Scientist: The target is a transcriptional regulator from Aeromonas, possibly just one domain of it.

Target sequence: MQDVIDELNEMVRQAGSQAVASDLICQETGYSMPQSTISRLCRGEGKAGLICLTAYALRHALARRAVDDEVPPPDFP

Starting binder, an 86-residue minibinder: SDEDEEERRYEKKRIRRIIIKRAREIIRYLRRRAKRDKKLRKRLDKLEKKLDKLESVDPDDEELLDKIIDKILDVFAKLYIIARLL

Modelled complex:
Amino acid sequence: MQDVIDELNEMVRQAGSQAVASDLICQETGYSMPQSTISRLCRGEGKAGLICLTAYALRHALARRAVDDEVPPPDFP
Amino acid sequence: SDEDEEERRYEKKRIRRIIIKRAREIIRYLRRRAKRDKKLRKRLDKLEKKLDKLESVDPDDEELLDKIIDKILDVFAKLYIIARLL
Repeated sequence: MQDVIDELNEMVRQAGSQAVASDLICQETGYSMPQSTISRLCRGEGKAGLICLTAYALRHALARRAVDDEVPPPDFP
Repeated sequence: SDEDEEERRYEKKRIRRIIIKRAREIIRYLRRRAKRDKKLRKRLDKLEKKLDKLESVDPDDEELLDKIIDKILDVFAKLYIIARLL
């Protein structure tokens, strides 16, 4: 789990901020996740499934944004 | 209020559908990567069977909905962690 938490933190940094990450996750999933929830999940405070889902959503959102900047997409969906 | 409760039920059903959809995406990804890895394929079969059973539970059963969402999230987490290791 710590590996996923570390991944989530890195992806929030790549997004630019927790507020931007919240917007990207909402656009990707349709689920409104407040910035305060993202902050708690980044500290490992939350259910493993929610941390994983958040990381998955942000990974996909960042991959879509990176295609526009010609960064290769990640191996994993 | 009654409106707030109904909105929360709607959101829970929406979240349930999203998690199931994303779990099935990971299963498809892992099956492509598994090829002839029998241990991984057996593990995926067990997780998919569990996901199928959880999906069959009526989401209008309010007493079960929270528990079912938690169990679906557990399946999702296992799938995501497996995918990271490949």

Where is the site?

Colleague: The binder's first and third helices meet a helical face of the target around Cys52, Leu53 and Tyr56. The target's Asp3, Val4 and Glu7 lie on one side, and its Gln27 to Tyr31 stretch on the other. All structures and outcomes here come from computational prediction, with no binding measured.

Scientist: What happens if the binder changes isoleucine 18 to valine, isoleucine 19 to valine and leucine 73 to isoleucine? Those touch the target's Thr29, Leu53, and Gly49 plus Leu53, respectively.

Colleague: Computed binding goes down sharply, and no reliable pose emerges. Shortening or reshaping these side chains may loosen the hydrophobic packing, but no single mutation can be blamed.

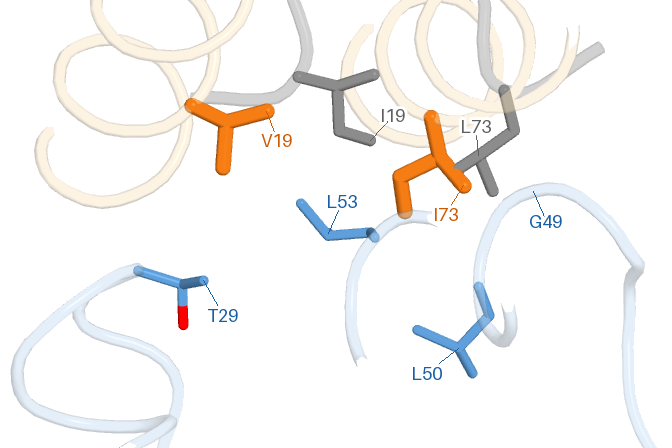
Leucine 73 to isoleucine and isoleucine 19 to valine near the target's Thr29, Gly49 and Leu53, with old side chains gray, new ones orange and target residues blue. Throughout, dashed lines are the polar contacts of just the one model drawn; the discussion ignores those that don't recur across predictions.

Scientist: Binder Tyr80 contacts the target's Val4, Cys52, Ala55, Tyr56 and Phe76, and hydrogen-bonds to its Glu7. What about tyrosine 80 to isoleucine?

Colleague: That is predicted to weaken binding greatly, leaving the placement uncertain. Isoleucine is hydrophobic, but probably cannot replace the ring's reach and its hydroxyl.

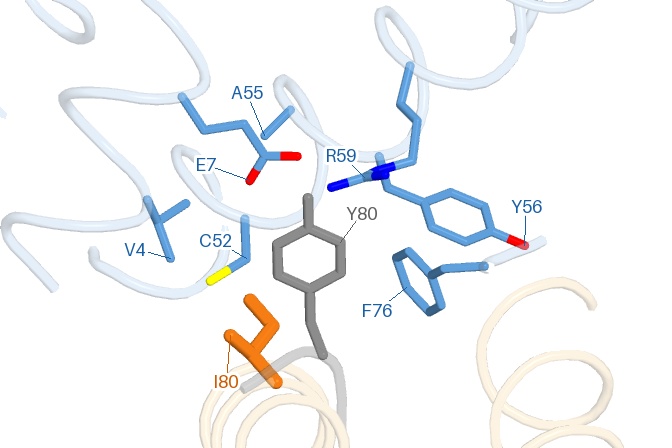
Tyrosine 80 to isoleucine, overlaid on the earlier pose near the target's Val4, Glu7, Cys52 and Tyr56.

Scientist: And phenylalanine 76 to leucine? This binder ring rests against the target's Cys52, Leu53 and Tyr56.

Colleague: The predicted effect is strongly negative, with no dependable pose. Leucine likely covers too little of that nonpolar patch.

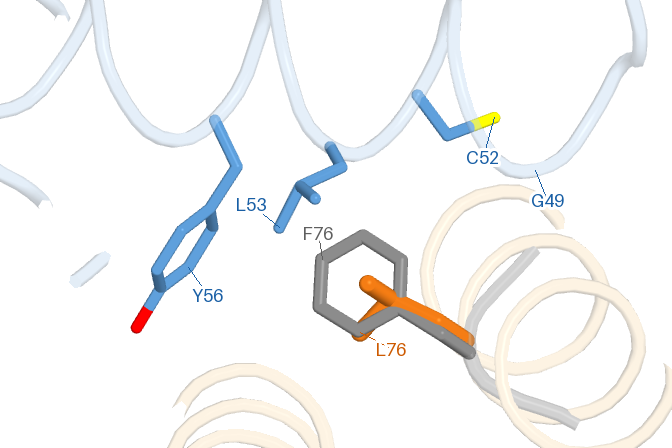
Phenylalanine 76 to leucine, overlaid on the earlier pose near the target's Cys52, Leu53 and Tyr56.

Scientist: Binder Glu25 hydrogen-bonds to the target's Tyr56. How does glutamate 25 to alanine fare?

Colleague: Computed binding hardly moves, so the starting design stays. Alanine only grazes the target's Pro77, suggesting that the hydrogen bond contributes little.

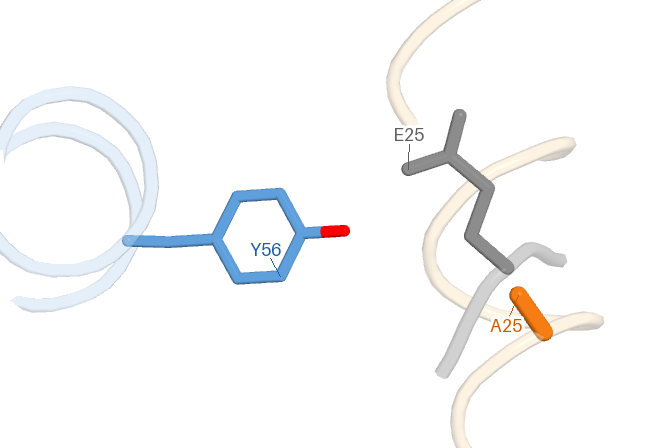
Glutamate 25 to alanine beside the target's Tyr56.

Scientist: Take arginine 14 to leucine, aspartate 70 to serine and alanine 83 to valine together. On the target, the arginine bonds to Gly30's backbone, the aspartate pairs with Lys47, and the alanine touches Phe76.

Colleague: This mutant is far inferior by the score and has no trustworthy pose. Lost polar contacts or crowding by valine could be responsible, and the mutations cannot be separated.

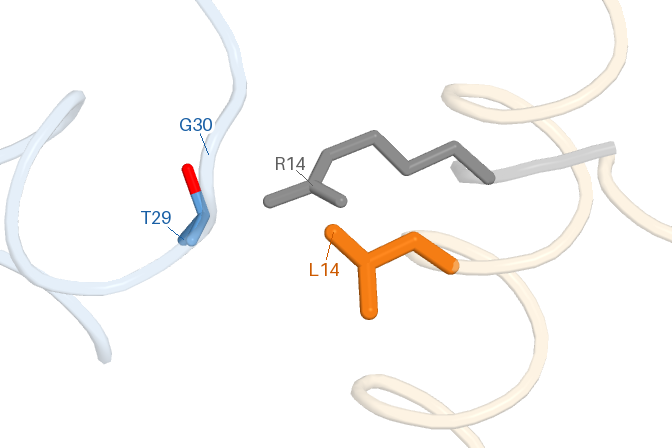
Arginine 14 to leucine near the target's Thr29 and Gly30.

Scientist: What about valine 75 to isoleucine, where the binder makes no steady contact with the target?

Colleague: It is predicted to improve binding and becomes the incumbent. Isoleucine makes no steady contact either, so the interface offers no explanation. Better packing within the binder is one possibility.

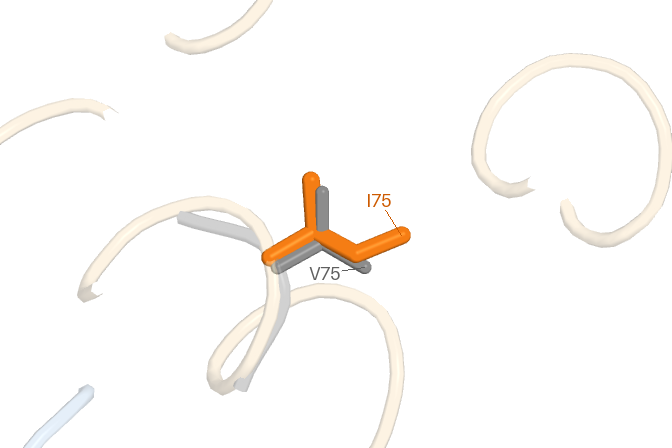
Valine 75 to isoleucine, with no target residue close enough to show.

Scientist: In this incumbent, binder Tyr29 also lacks a lasting target contact. What does tyrosine 29 to glutamate do?

Colleague: It is predicted to impair binding severely, and the pose becomes unreliable. The contacts do not account for that.

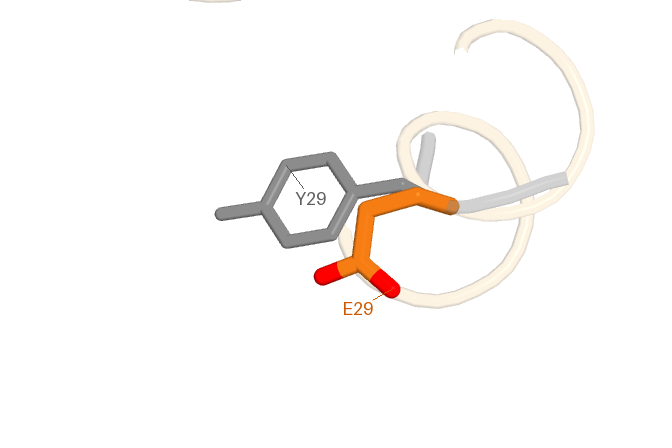
Tyrosine 29 to glutamate, overlaid on the earlier pose, with no target residue close enough to show.

Scientist: How about tyrosine 80 to serine? The binder's tyrosine now meets the target's Val4, Cys52, Ala55 and Tyr56, and hydrogen-bonds to its Glu7 and Arg59.

Colleague: Computed binding drops steeply, without a credible pose. Serine keeps a hydroxyl but on a very short side chain. Together with the isoleucine result, this suggests the position needs the large ring.

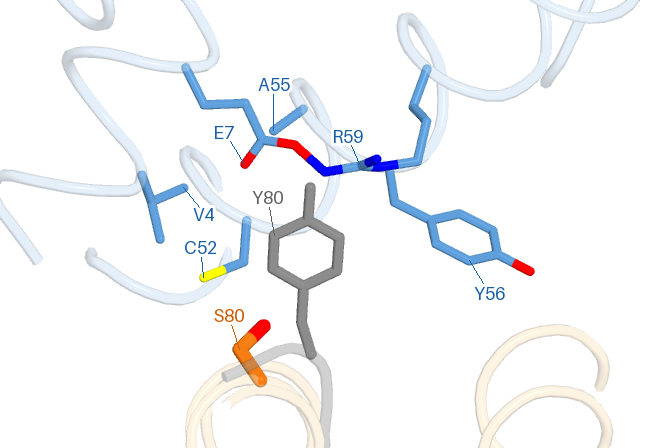
Tyrosine 80 to serine, overlaid on the earlier pose near the target's Val4, Glu7, Tyr56 and Arg59.

Scientist: Binder Arg22 forms a salt bridge with the target's Glu28, bonds to that residue's backbone and leans on Tyr56. What comes of arginine 22 to leucine?

Colleague: The predicted effect is strongly positive, making this the incumbent. Leucine nestles against the target's Thr29, Leu53 and Tyr56. That largely nonpolar spot probably suits a compact hydrophobic group better than a charge, even one with a partner.

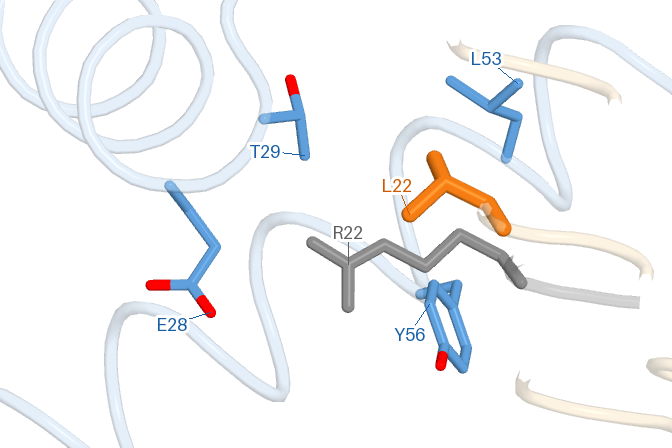
Arginine 22 to leucine among the target's Glu28, Thr29, Leu53 and Tyr56.

Scientist: And isoleucine 19 to methionine, where the binder touches the target's Leu53?

Colleague: That mutant is much inferior by the score, with no convincing placement. Methionine is longer and more flexible, so the contact may depend on isoleucine's particular shape.

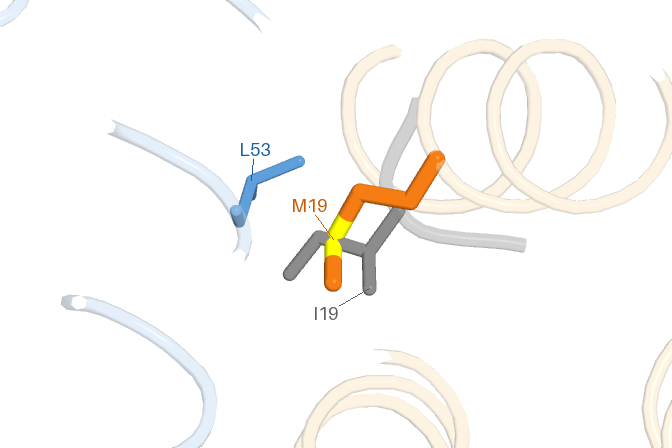
Isoleucine 19 to methionine beside the target's Leu53.

Scientist: Suppose isoleucine 19 to methionine comes with isoleucine 15 to tryptophan and leucine 73 to glutamate. The original residues touch the target's Leu53, Tyr31 and Gly49, respectively.

Colleague: Computed binding goes far down, and the pose is again uncertain. Added bulk and a charge near nonpolar surface could both hurt, but methionine alone already gives a large predicted loss.

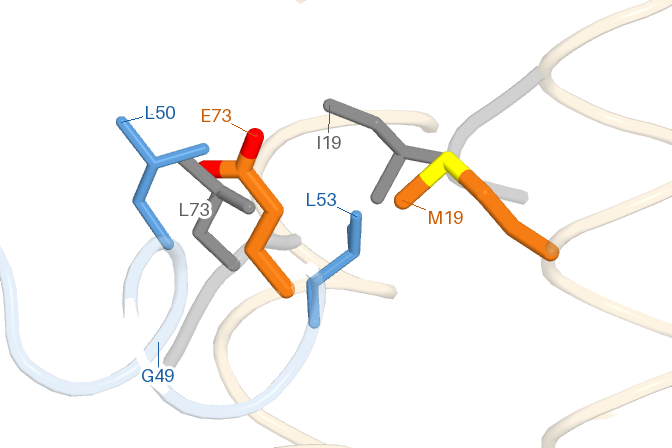
Leucine 73 to glutamate and isoleucine 19 to methionine near the target's Gly49, Leu50 and Leu53.

Scientist: Consider isoleucine 18 to lysine, isoleucine 26 to valine and tyrosine 29 to glutamate. Binder Ile18 touches the target's Gly30 and Tyr31, Ile26 touches its Tyr56, and Tyr29 has no steady partner.

Colleague: Together they are predicted to strengthen binding, and all three enter the incumbent. The pose shifts. Lys18 hydrogen-bonds to the backbone of the target's Gln27 and lies along its Glu28 and Thr29. Val26 keeps the Tyr56 contact, while Glu29 has no steady one. Lysine may suit this polar edge, though no mutation can take sole credit. Glu29 fared badly alone in an earlier design, so its effect seems to depend on context.

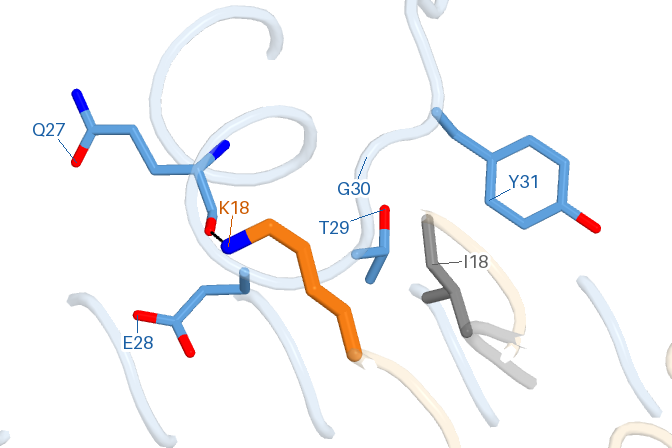
Isoleucine 18 to lysine along the target's Gln27 to Tyr31 stretch.

Scientist: Binder Leu73 sits against the target's Gly49 and Leu53. What about leucine 73 to alanine?

Colleague: Predicted binding is essentially unchanged, and the incumbent stays. Alanine keeps both contacts, and binder Ile19, Asp66 and Ile69 gain contacts with the target's Tyr31, perhaps offsetting the lost bulk.

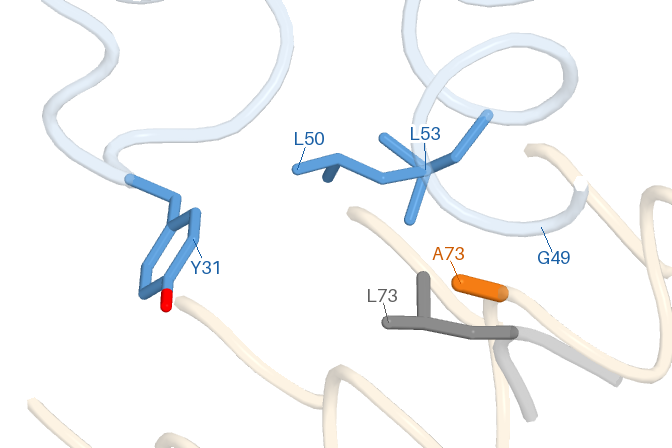
Leucine 73 to alanine near the target's Tyr31, Gly49 and Leu53.

Scientist: What does isoleucine 19 to leucine do? The binder's isoleucine now touches the target's Thr29 and Leu53.

Colleague: It is predicted to weaken binding substantially. Leucine keeps both partners, but binder Leu22 loses the target's Tyr56, and binder Arg84 loses its contact with Asp3. As with methionine, shape seems to matter: moving the branch point may disturb how the helices sit.

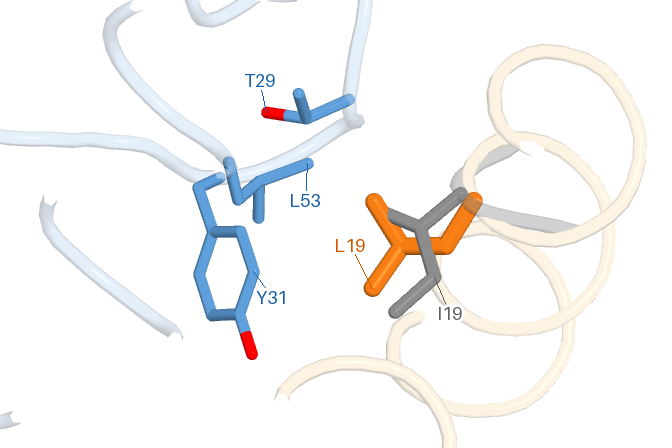
Isoleucine 19 to leucine near the target's Thr29, Tyr31 and Leu53.

Scientist: And alanine 77 to valine? That binder alanine just brushes the target's Ala48, Gly49 and Cys52.

Colleague: The two are about level by the score, so alanine stays. Valine settles against the target's Ala48, apparently finding room but little advantage.

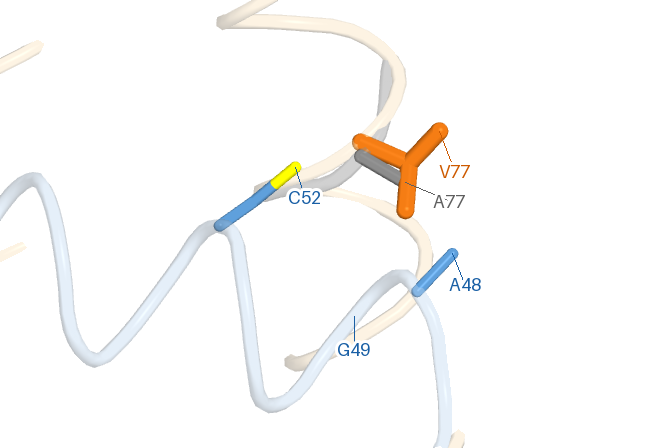
Alanine 77 to valine near the target's Ala48, Gly49 and Cys52.

Scientist: Binder Leu22 now contacts the target's Tyr56, Ala57 and His60. How does leucine 22 to tyrosine compare?

Colleague: Computed binding falls a long way. Tyrosine hydrogen-bonds to the target's Glu28 and touches its Thr29, Leu53, Tyr56 and Ala57. However, binder Ile15, Lys18 and Ile19 lose contacts with the target's Gly30, Gln27 and Thr29, respectively. The larger ring probably pushes its neighbors away.

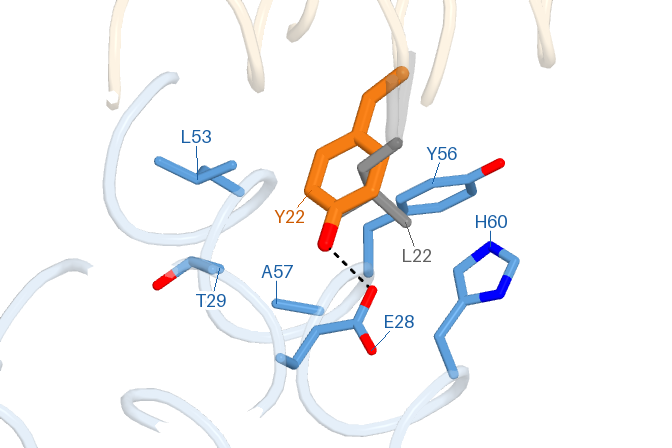
Leucine 22 to tyrosine among the target's Glu28, Thr29, Leu53, Tyr56 and Ala57.

Scientist: Which design is best overall?

Colleague: The incumbent carrying Lys18, Leu22, Val26, Glu29 and Ile75. It is far superior to the start by the score, and its interface is predicted with confidence.

Final sequence: SDEDEEERRYEKKRIRRKIIKLAREVIRELRRRAKRDKKLRKRLDKLEKKLDKLESVDPDDEELLDKIIDKILDIFAKLYIIARLL

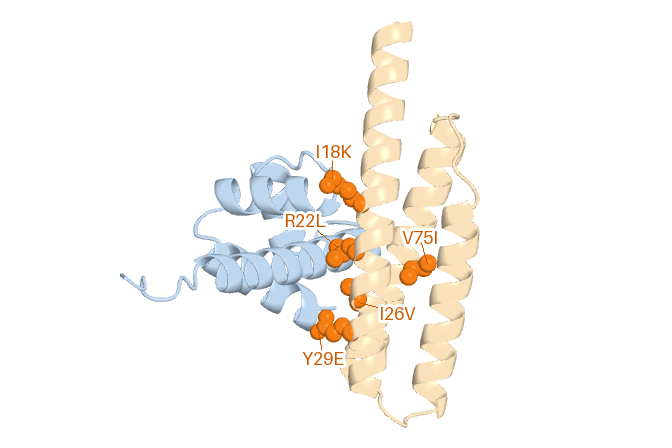
The final complex, with the target pale blue, the binder pale orange and side chains that differ from the start as orange spheres.

Scientist: So what does this target want from a binder?

Colleague: The predictions favor closely fitted hydrophobic side chains around the target's Leu53 and Tyr56: isoleucine at binder position 19, leucine at 22 and phenylalanine at 76. They also favor tyrosine at 80, reaching the target's Val4 and Cys52. At the edges, binder Lys18 meets the target's Gln27 backbone and binder Arg84 pairs with its Asp3, though neither contact is tested alone. Binder positions 25 and 73 tolerate alanine, and 77 tolerates valine. The predictions argue against shrinking the rings at 76 and 80, putting methionine or leucine at 19, or using a side chain as large as arginine or tyrosine at 22.